This is a study of a computed complex between a target, a DinB family protein from Bacteroidota, and a small designed protein, a minibinder of 65 residues. Every structure here is a model and every effect on binding an estimate; none has been tested at the bench.

Target sequence: MKQIPRPLPGTYPAYYASYISDLVGEDLSAALRYVSEDEWRTQEMVPDELWNHRYAPGKWTIKEVFQHIVDVERVFSYRALCIARNERASLPGMDENAYQDESRAGERTVPSIMREMEAVRHSTMELFDNFDDKALSRSGIANGNQITVPALGWIIAGHSAHHMRIIRERYLVQPLPSHGAAFTKALVR

Starting binder sequence: MTEEEREELAAELERRARRYPGADSFRDIMSAVRAIHFGQSSPDETDDILEFLEDAVERAERESR

Here is the predicted structure of the unmutated complex.
Amino acid sequence: MKQIPRPLPGTYPAYYASYISDLVGEDLSAALRYVSEDEWRTQEMVPDELWNHRYAPGKWTIKEVFQHIVDVERVFSYRALCIARNERASLPGMDENAYQDESRAGERTVPSIMREMEAVRHSTMELFDNFDDKALSRSGIANGNQITVPALGWIIAGHSAHHMRIIRERYLVQPLPSHGAAFTKALVR
Amino acid sequence: MTEEEREELAAELERRARRYPGADSFRDIMSAVRAIHFGQSSPDETDDILEFLEDAVERAERESR
Repeated sequence: MKQIPRPLPGTYPAYYASYISDLVGEDLSAALRYVSEDEWRTQEMVPDELWNHRYAPGKWTIKEVFQHIVDVERVFSYRALCIARNERASLPGMDENAYQDESRAGERTVPSIMREMEAVRHSTMELFDNFDDKALSRSGIANGNQITVPALGWIIAGHSAHHMRIIRERYLVQPLPSHGAAFTKALVR
Repeated sequence: MTEEEREELAAELERRARRYPGADSFRDIMSAVRAIHFGQSSPDETDDILEFLEDAVERAERESR
């Protein structure tokens, strides 16, 4: 199997750095498998009545977060495919809020969302497993940012892991009444 | 923080950053501004990017005295 090590700083937008640095493992295939296990474990932790829960005004429901992870993985895999195939055009950004507004995630069952997530993850792993060294050395432009093929894969993993932490820390945790927002913010981060 | 408050903070941070276009972090700052400016990031990602942006702008100001 092809080993894809962590991307170097400067090969992806810097605001993704913490998503990547927080992942366990030094190979993309291992990181994606770990994240898949984390997704299923987190899904098992969500009580049935909380799947449409928002922990604050303006935040998404847990179903919407799961659908968002799938949508982002598809878009970033598309970027990886294009750049690996030597695409020279600048690739568009993704309006995540607009995509979520149209997703109708709340109308889906959890098993249906998890089946899509599993199928997309399998496709992602096959895509990256079959890139050669030449493809893995390429960079391109997406959403106005220089980015490499390996970085896109690691961001897919890091983005999901980040949202799984948010679900556990913010959706599944209630604030302590006597310590207020400051203490609660520290706990959920 | 409301969506309007987030947009106002991002706009203010962008204005502050543009005073220092030579700062080492300027490219990274403008990348973060683009991620927020179109409403393209999820609500939780936007909060994280704003924290990154605030830190990066403060560094640019310190470096550019």

How does the starting design sit? Its second and third helices, and the loop joining them, supply nearly all the contacts. On the second helix, Ser31 and Arg34 hydrogen-bond to the target's Asn145, while Asp28 and Ala35 touch its Ala14 and Tyr15. In the loop, Gly39 to Ser42 run along the target's Asp95, Glu96 and Asn97. The third helix brings a row of acids, Asp44, Glu45, Asp47 and Asp48, to a target surface holding Lys59, Arg170 and several histidines. This design is the first current lead, and each variant is compared with the lead of its moment.

What happens on replacing alanine 32 to valine, midway along the binder's second helix? Predicted affinity falls, and the lead keeps its alanine. Ala32 makes only a marginal contact with the target's Tyr15. The valine variant has no reliably modelled placement, so its contacts can't be read. Valine is bulkier, and the space here may be too tight for it.

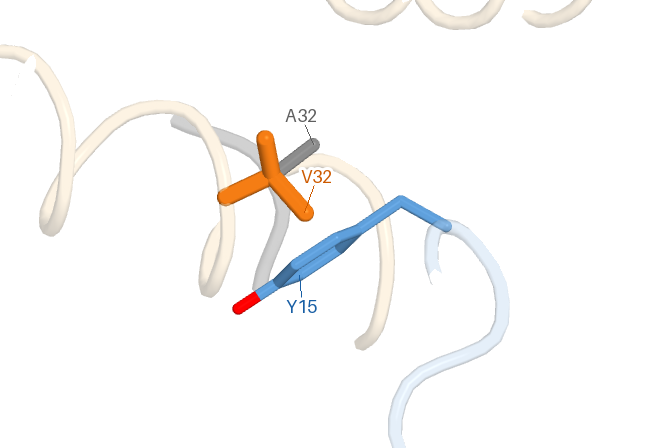
Alanine 32 to valine, laid onto the earlier design's pose, with the old side chain in gray, the new one in orange and the target's Tyr15 in blue. Dashes in these pictures mark polar contacts in a single prediction; the description keeps to bonds found in a majority of the models.

In the loop, Ser42 touches the target's Trp60 and His68, and its backbone hydrogen-bonds to Glu96. How does serine 42 to threonine fare? The variant ranks lower than the current lead, so serine stays. The model gives no dependable pose for threonine. The two side chains share a hydroxyl, so the added bulk is the likelier problem.

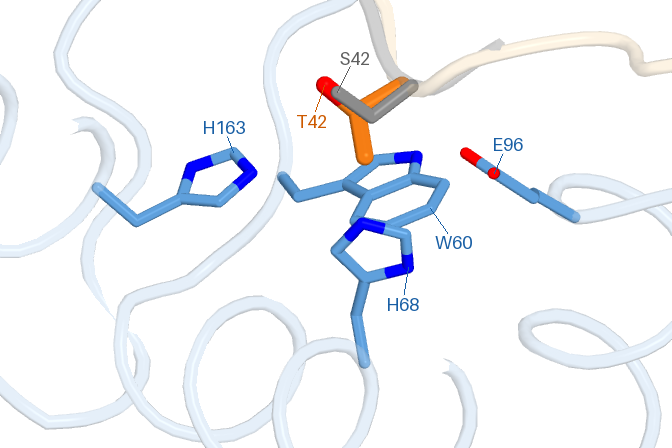
Serine 42 to threonine, with the target's Trp60, His68, Glu96 and His163.

Next door, what does serine 41 to aspartic acid do? It is predicted to bind more weakly, and the replacement is dropped. Ser41 offers its backbone, not its side chain, to the target's Asn97. The variant's pose is uncertain, but a new negative charge near the target's Glu96 is plausibly unwelcome.

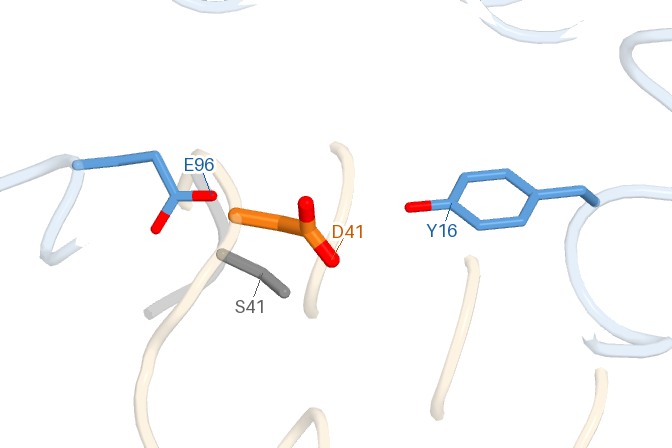
Serine 41 to aspartic acid, with the target's Tyr16 and Glu96.

Asp48, on the third helix, hydrogen-bonds to the target's His162. What if aspartic acid 48 becomes asparagine? Predicted affinity drops sharply, and the lead retains the acid. No trustworthy pose emerges for the variant. Asparagine is almost the same size but uncharged, which suggests that the negative charge matters here.

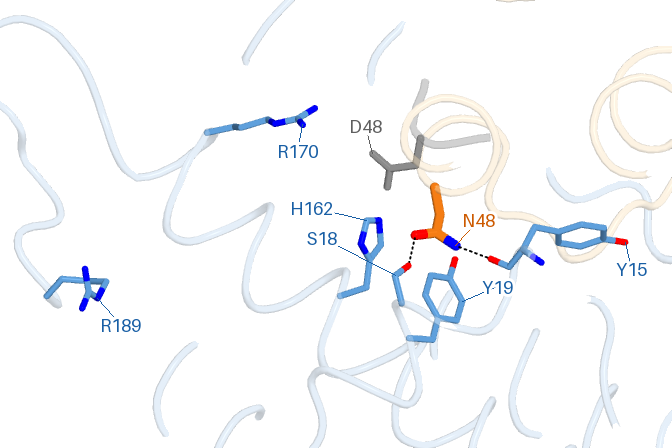
Aspartic acid 48 to asparagine, with the target's Tyr15, Ser18, Tyr19, His162, Arg170 and Arg189.

Glu51 lies further along the same helix. Does shortening it, glutamic acid 51 to aspartic acid, change anything? The variant ranks lower, and glutamic acid remains. Yet Glu51 has no steady contact with the target, and the variant's pose is unreliable, so the contacts leave this result unexplained.

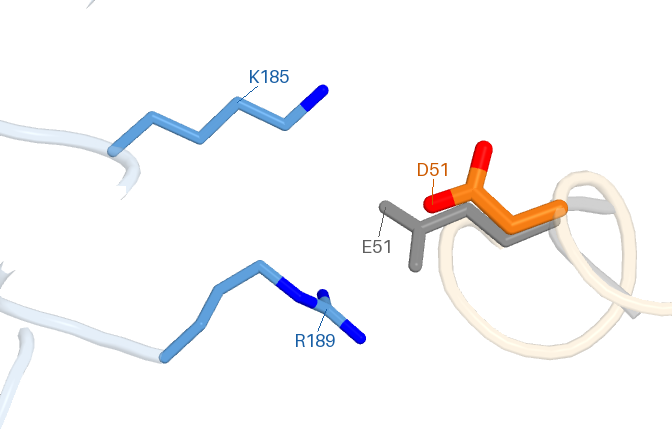
Glutamic acid 51 to aspartic acid, laid onto the earlier design's pose, with the target's Lys185 and Arg189.

Pro43 opens the third helix, resting against the target's Gly58, Lys59 and Trp60. How does proline 43 to glutamine compare? It is predicted to bind more weakly, so proline is kept. Glutamine's position can't be modelled with confidence. A polar, flexible side chain is probably a poorer partner for this surface than proline's compact, nonpolar ring.

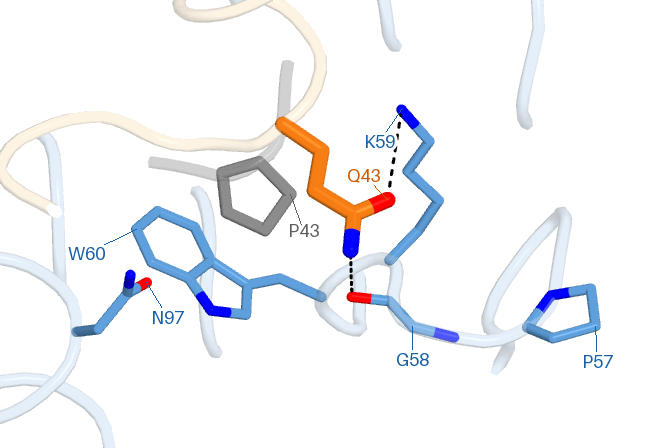
Proline 43 to glutamine, with the target's Pro57, Gly58, Lys59, Trp60 and Asn97.

Back in the loop, Gln40 touches the target's Asp95, hydrogen-bonds to Asn143 and pairs backbone to backbone with Glu96. What does glutamine 40 to glutamic acid bring? Predicted affinity rises, and this variant becomes the current lead. Glu40 forms a salt bridge with the target's Arg79, keeps a hydrogen bond to Asn143, and adds contacts with Met94. Elsewhere, Glu45 gains a hydrogen bond to Tyr19 and Asp48 a salt bridge with Arg170, while Ser41 and Ser42 lose their backbone hydrogen bonds. The likeliest gain is the new charge facing an arginine.

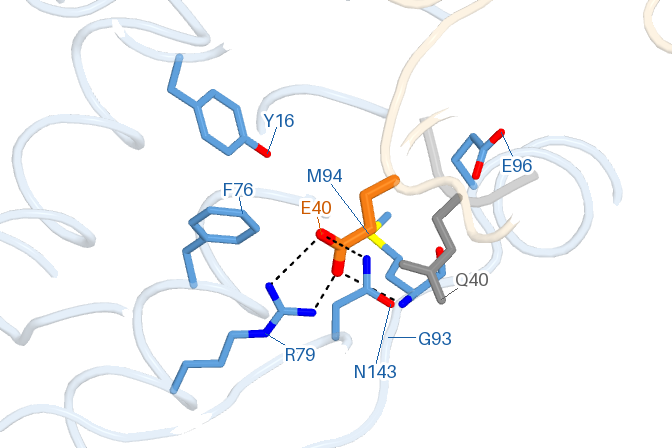
Glutamine 40 to glutamic acid, with the old binder laid onto the new pose and the target's Tyr16, Phe76, Arg79, Gly93, Met94, Glu96 and Asn143.

With Glu40 in place, how does aspartic acid 28 to threonine, on the second helix, perform? It ranks lower, and Asp28 stays. The aspartic acid rests against the target's Ala14; threonine has no lasting contact. Ser31 also loses its hydrogen bond to Asn145, and Asp48 its bond to His162, though Asp44 gains one to Tyr171. The loss of contacts around this helix probably outweighs that gain.

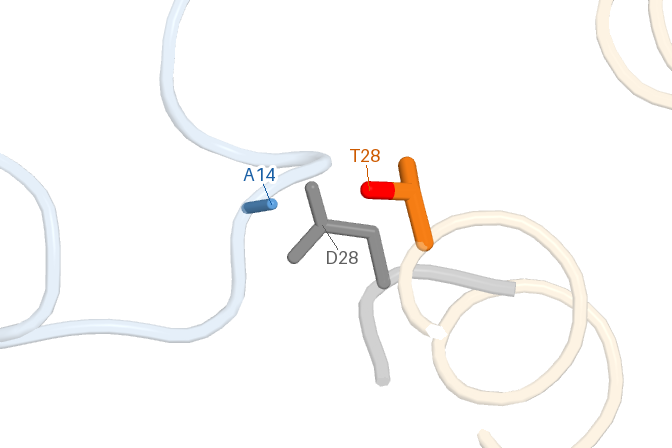
Aspartic acid 28 to threonine, with the target's Ala14.

Position 43 comes up again: what about proline 43 to arginine? Predicted affinity falls steeply, and the lead still carries proline. The variant has no dependable pose. Like glutamine, arginine swaps a compact nonpolar ring for a long polar chain, which seems to suit the patch around the target's Lys59 and Trp60 badly.

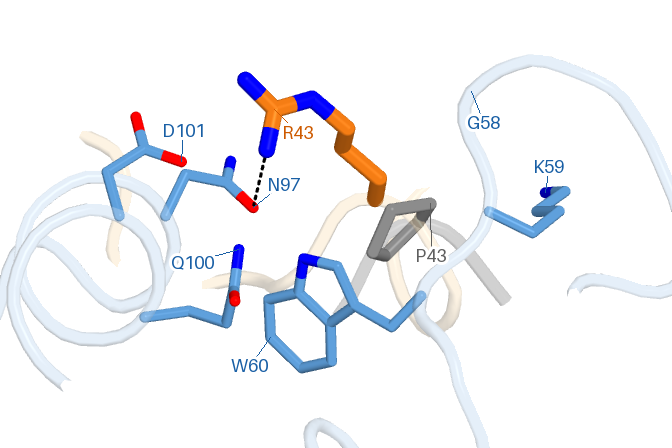
Proline 43 to arginine, with the target's Gly58, Lys59, Trp60, Asn97, Gln100 and Asp101.

Asp44 is among the busiest binder residues, with salt bridges to the target's Lys59 and Arg170 and a hydrogen bond to Tyr55. What follows from aspartic acid 44 to leucine? The variant is predicted to bind far more weakly, and it is set aside. Its pose can't be trusted in detail, but leucine has no charge with which to answer the lysine and arginine, a likely reason for the loss.

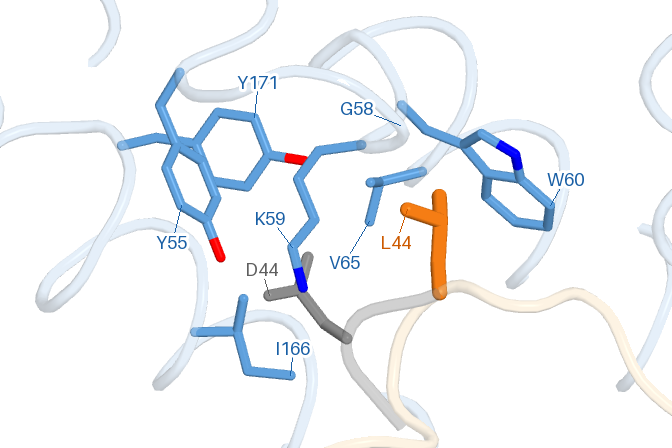
Aspartic acid 44 to leucine, laid onto the earlier design's pose, with the target's Tyr55, Gly58, Lys59, Trp60, Val65, Ile166 and Tyr171.

Phe52, near the end of the third helix's contact stretch, leans on the target's Ala14 and Tyr15. Does phenylalanine 52 to leucine matter? Predicted affinity is about unchanged, so the lead stays as it is. Leucine makes no steady contact, and Asp28 and Ser31 lose theirs. In return, Glu3 reaches Asn97 and Arg6 hydrogen-bonds to the backbone of Gly58. These shifts may roughly cancel.

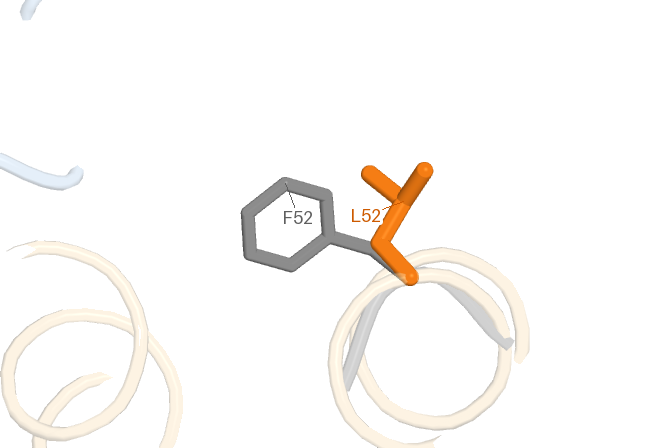
Phenylalanine 52 to leucine, with the old binder laid onto the new pose and no target residue close enough to be drawn.

How much rests on the acid at position 40? Consider glutamic acid 40 to serine. Predicted affinity is much lower, and Glu40 remains. Serine keeps only slight contact with the target's Met94 and Glu96; the salt bridge with Arg79 and the hydrogen bond to Asn143 are gone. Serine is short and uncharged, so it probably can't replace either.

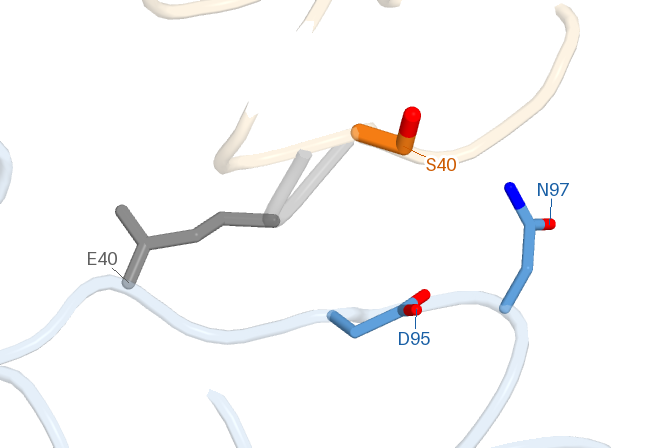
Glutamic acid 40 to serine, with the old binder laid onto the new pose and the target's Asp95 and Asn97.

Would a larger side chain serve there, as in glutamic acid 40 to histidine? This variant, too, ranks far lower, and the lead is unchanged. The model finds no reliable pose. Histidine lacks the negative charge that pairs with the target's Arg79, which may account for the drop.

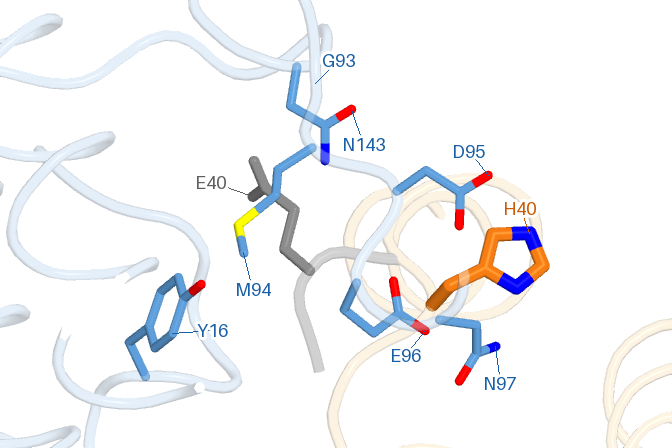
Glutamic acid 40 to histidine, laid onto the earlier design's pose, with the target's Tyr16, Gly93, Met94, Asp95, Glu96, Asn97 and Asn143.

Phe38, at the end of the second helix, only grazes the target's Met94 and Asn143. What does phenylalanine 38 to threonine do? The variant is predicted to bind more tightly and becomes the current lead, now carrying Thr38 and Glu40. Thr38 hydrogen-bonds to Asn143 and rests against it. Gly39 and Ser41 gain backbone hydrogen bonds to Glu96, while Glu40 loses its bonds to Glu96 and Asn143. A small polar side chain likely suits the polar asparagine better than an aromatic ring.

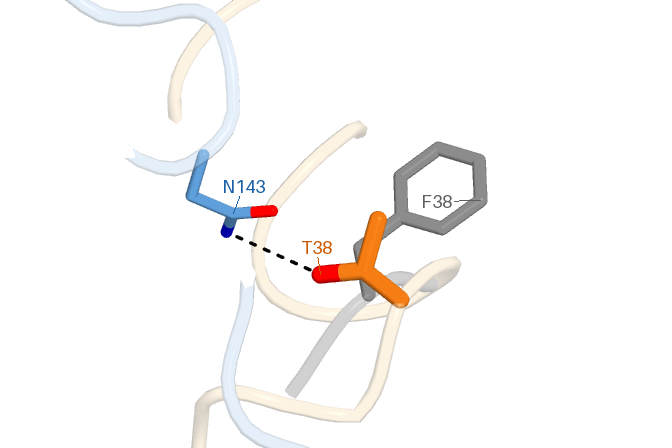
Phenylalanine 38 to threonine, with the target's Asn143.

What if the charge at position 51 is reversed, glutamic acid 51 to lysine? Predicted affinity stays about level, and the lead keeps glutamic acid. Neither side chain has a steady contact with the target, which fits the lack of effect.

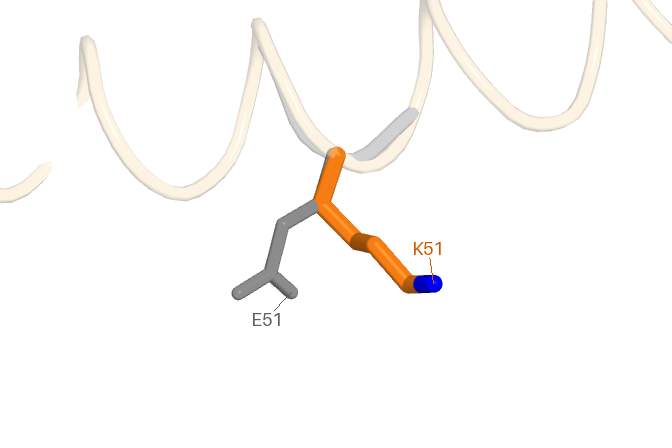
Glutamic acid 51 to lysine, with no target residue close enough to be drawn.

And a large aromatic at position 28, aspartic acid 28 to tyrosine? The variant ranks far lower, and Asp28 survives again. Its pose is unreliable. Tyrosine is much larger than aspartic acid and may not fit beside the target's Ala14.

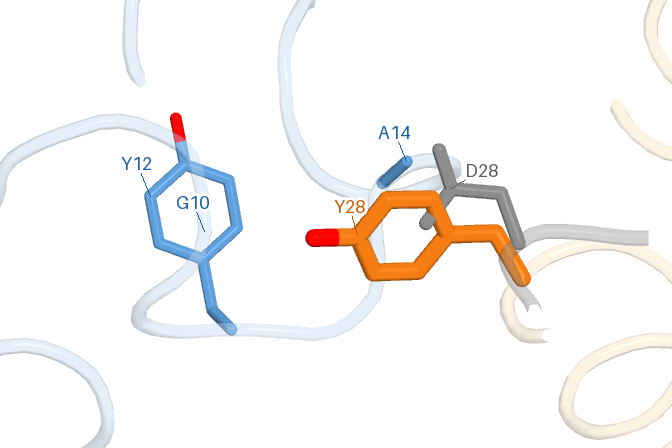
Aspartic acid 28 to tyrosine, laid onto the earlier design's pose, with the target's Gly10, Tyr12 and Ala14.

Finally, what does glutamic acid 40 to glutamine show, now that Thr38 is present? Predicted affinity falls heavily, and glutamic acid holds its place. Glutamine still hydrogen-bonds to Asn143 and to the backbone of Met94, but the salt bridge with Arg79 disappears. Since the two side chains are nearly equal in size, the missing charge is the likeliest cause.

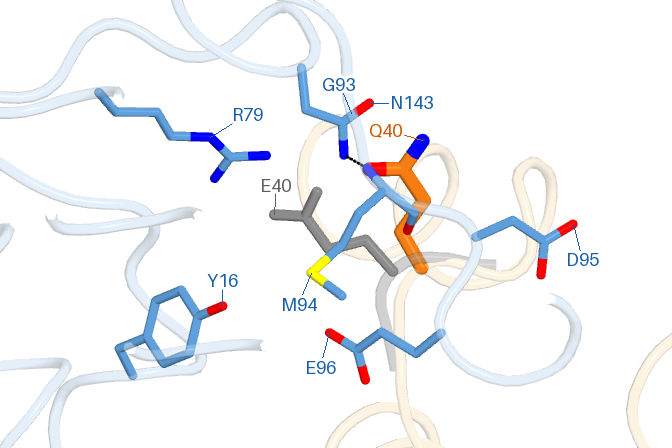
Glutamic acid 40 to glutamine, with the target's Tyr16, Arg79, Gly93, Met94, Asp95, Glu96 and Asn143.

The best design overall is therefore the lead with two replacements, glutamine 40 to glutamic acid and phenylalanine 38 to threonine. It is predicted to bind far more tightly than the starting design.

Final binder sequence: MTEEEREELAAELERRARRYPGADSFRDIMSAVRAIHTGESSPDETDDILEFLEDAVERAERESR

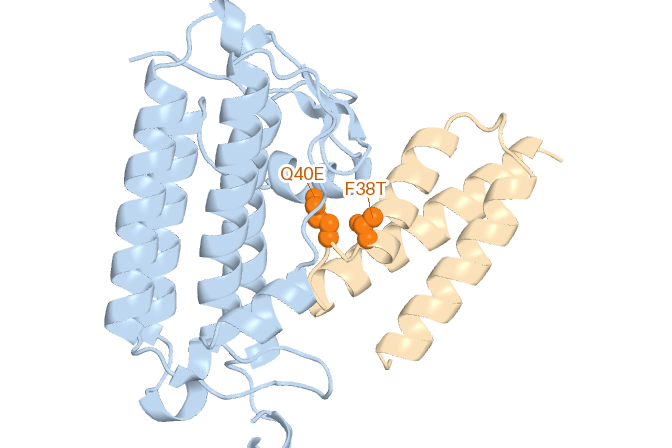
The whole final complex, with the target in pale blue, the binder in pale orange and the side chains that differ from the start as orange spheres.

What, then, does this target want from a binder? The predictions favor negative charge where the target is basic. Position 40 calls for glutamic acid opposite Arg79: glutamine, serine and histidine all rank far lower. Position 44 favors aspartic acid facing Lys59 and Arg170, and position 48 favors it near His162, though each rests on a single replacement. Position 38 favors a small polar side chain beside Asn143 over phenylalanine.

Position 43 favors compact, nonpolar proline against Lys59 and Trp60; long polar chains do worse. Positions 32 and 42 seem to prefer small alanine and serine, and position 41 serine over an added acid, but those variants lack reliable poses. At position 28, aspartic acid outranks both threonine and tyrosine. Position 52 tolerates leucine, and position 51 accepts lysine but, for no visible reason, not aspartic acid. Ser31, Arg34, Glu45 and Asp47 also make contacts, but no replacement tests them.

What to avoid, on these predictions, is removing the acids that face basic residues, putting long polar chains at position 43, and adding bulk where the helix or loop lies close to the target.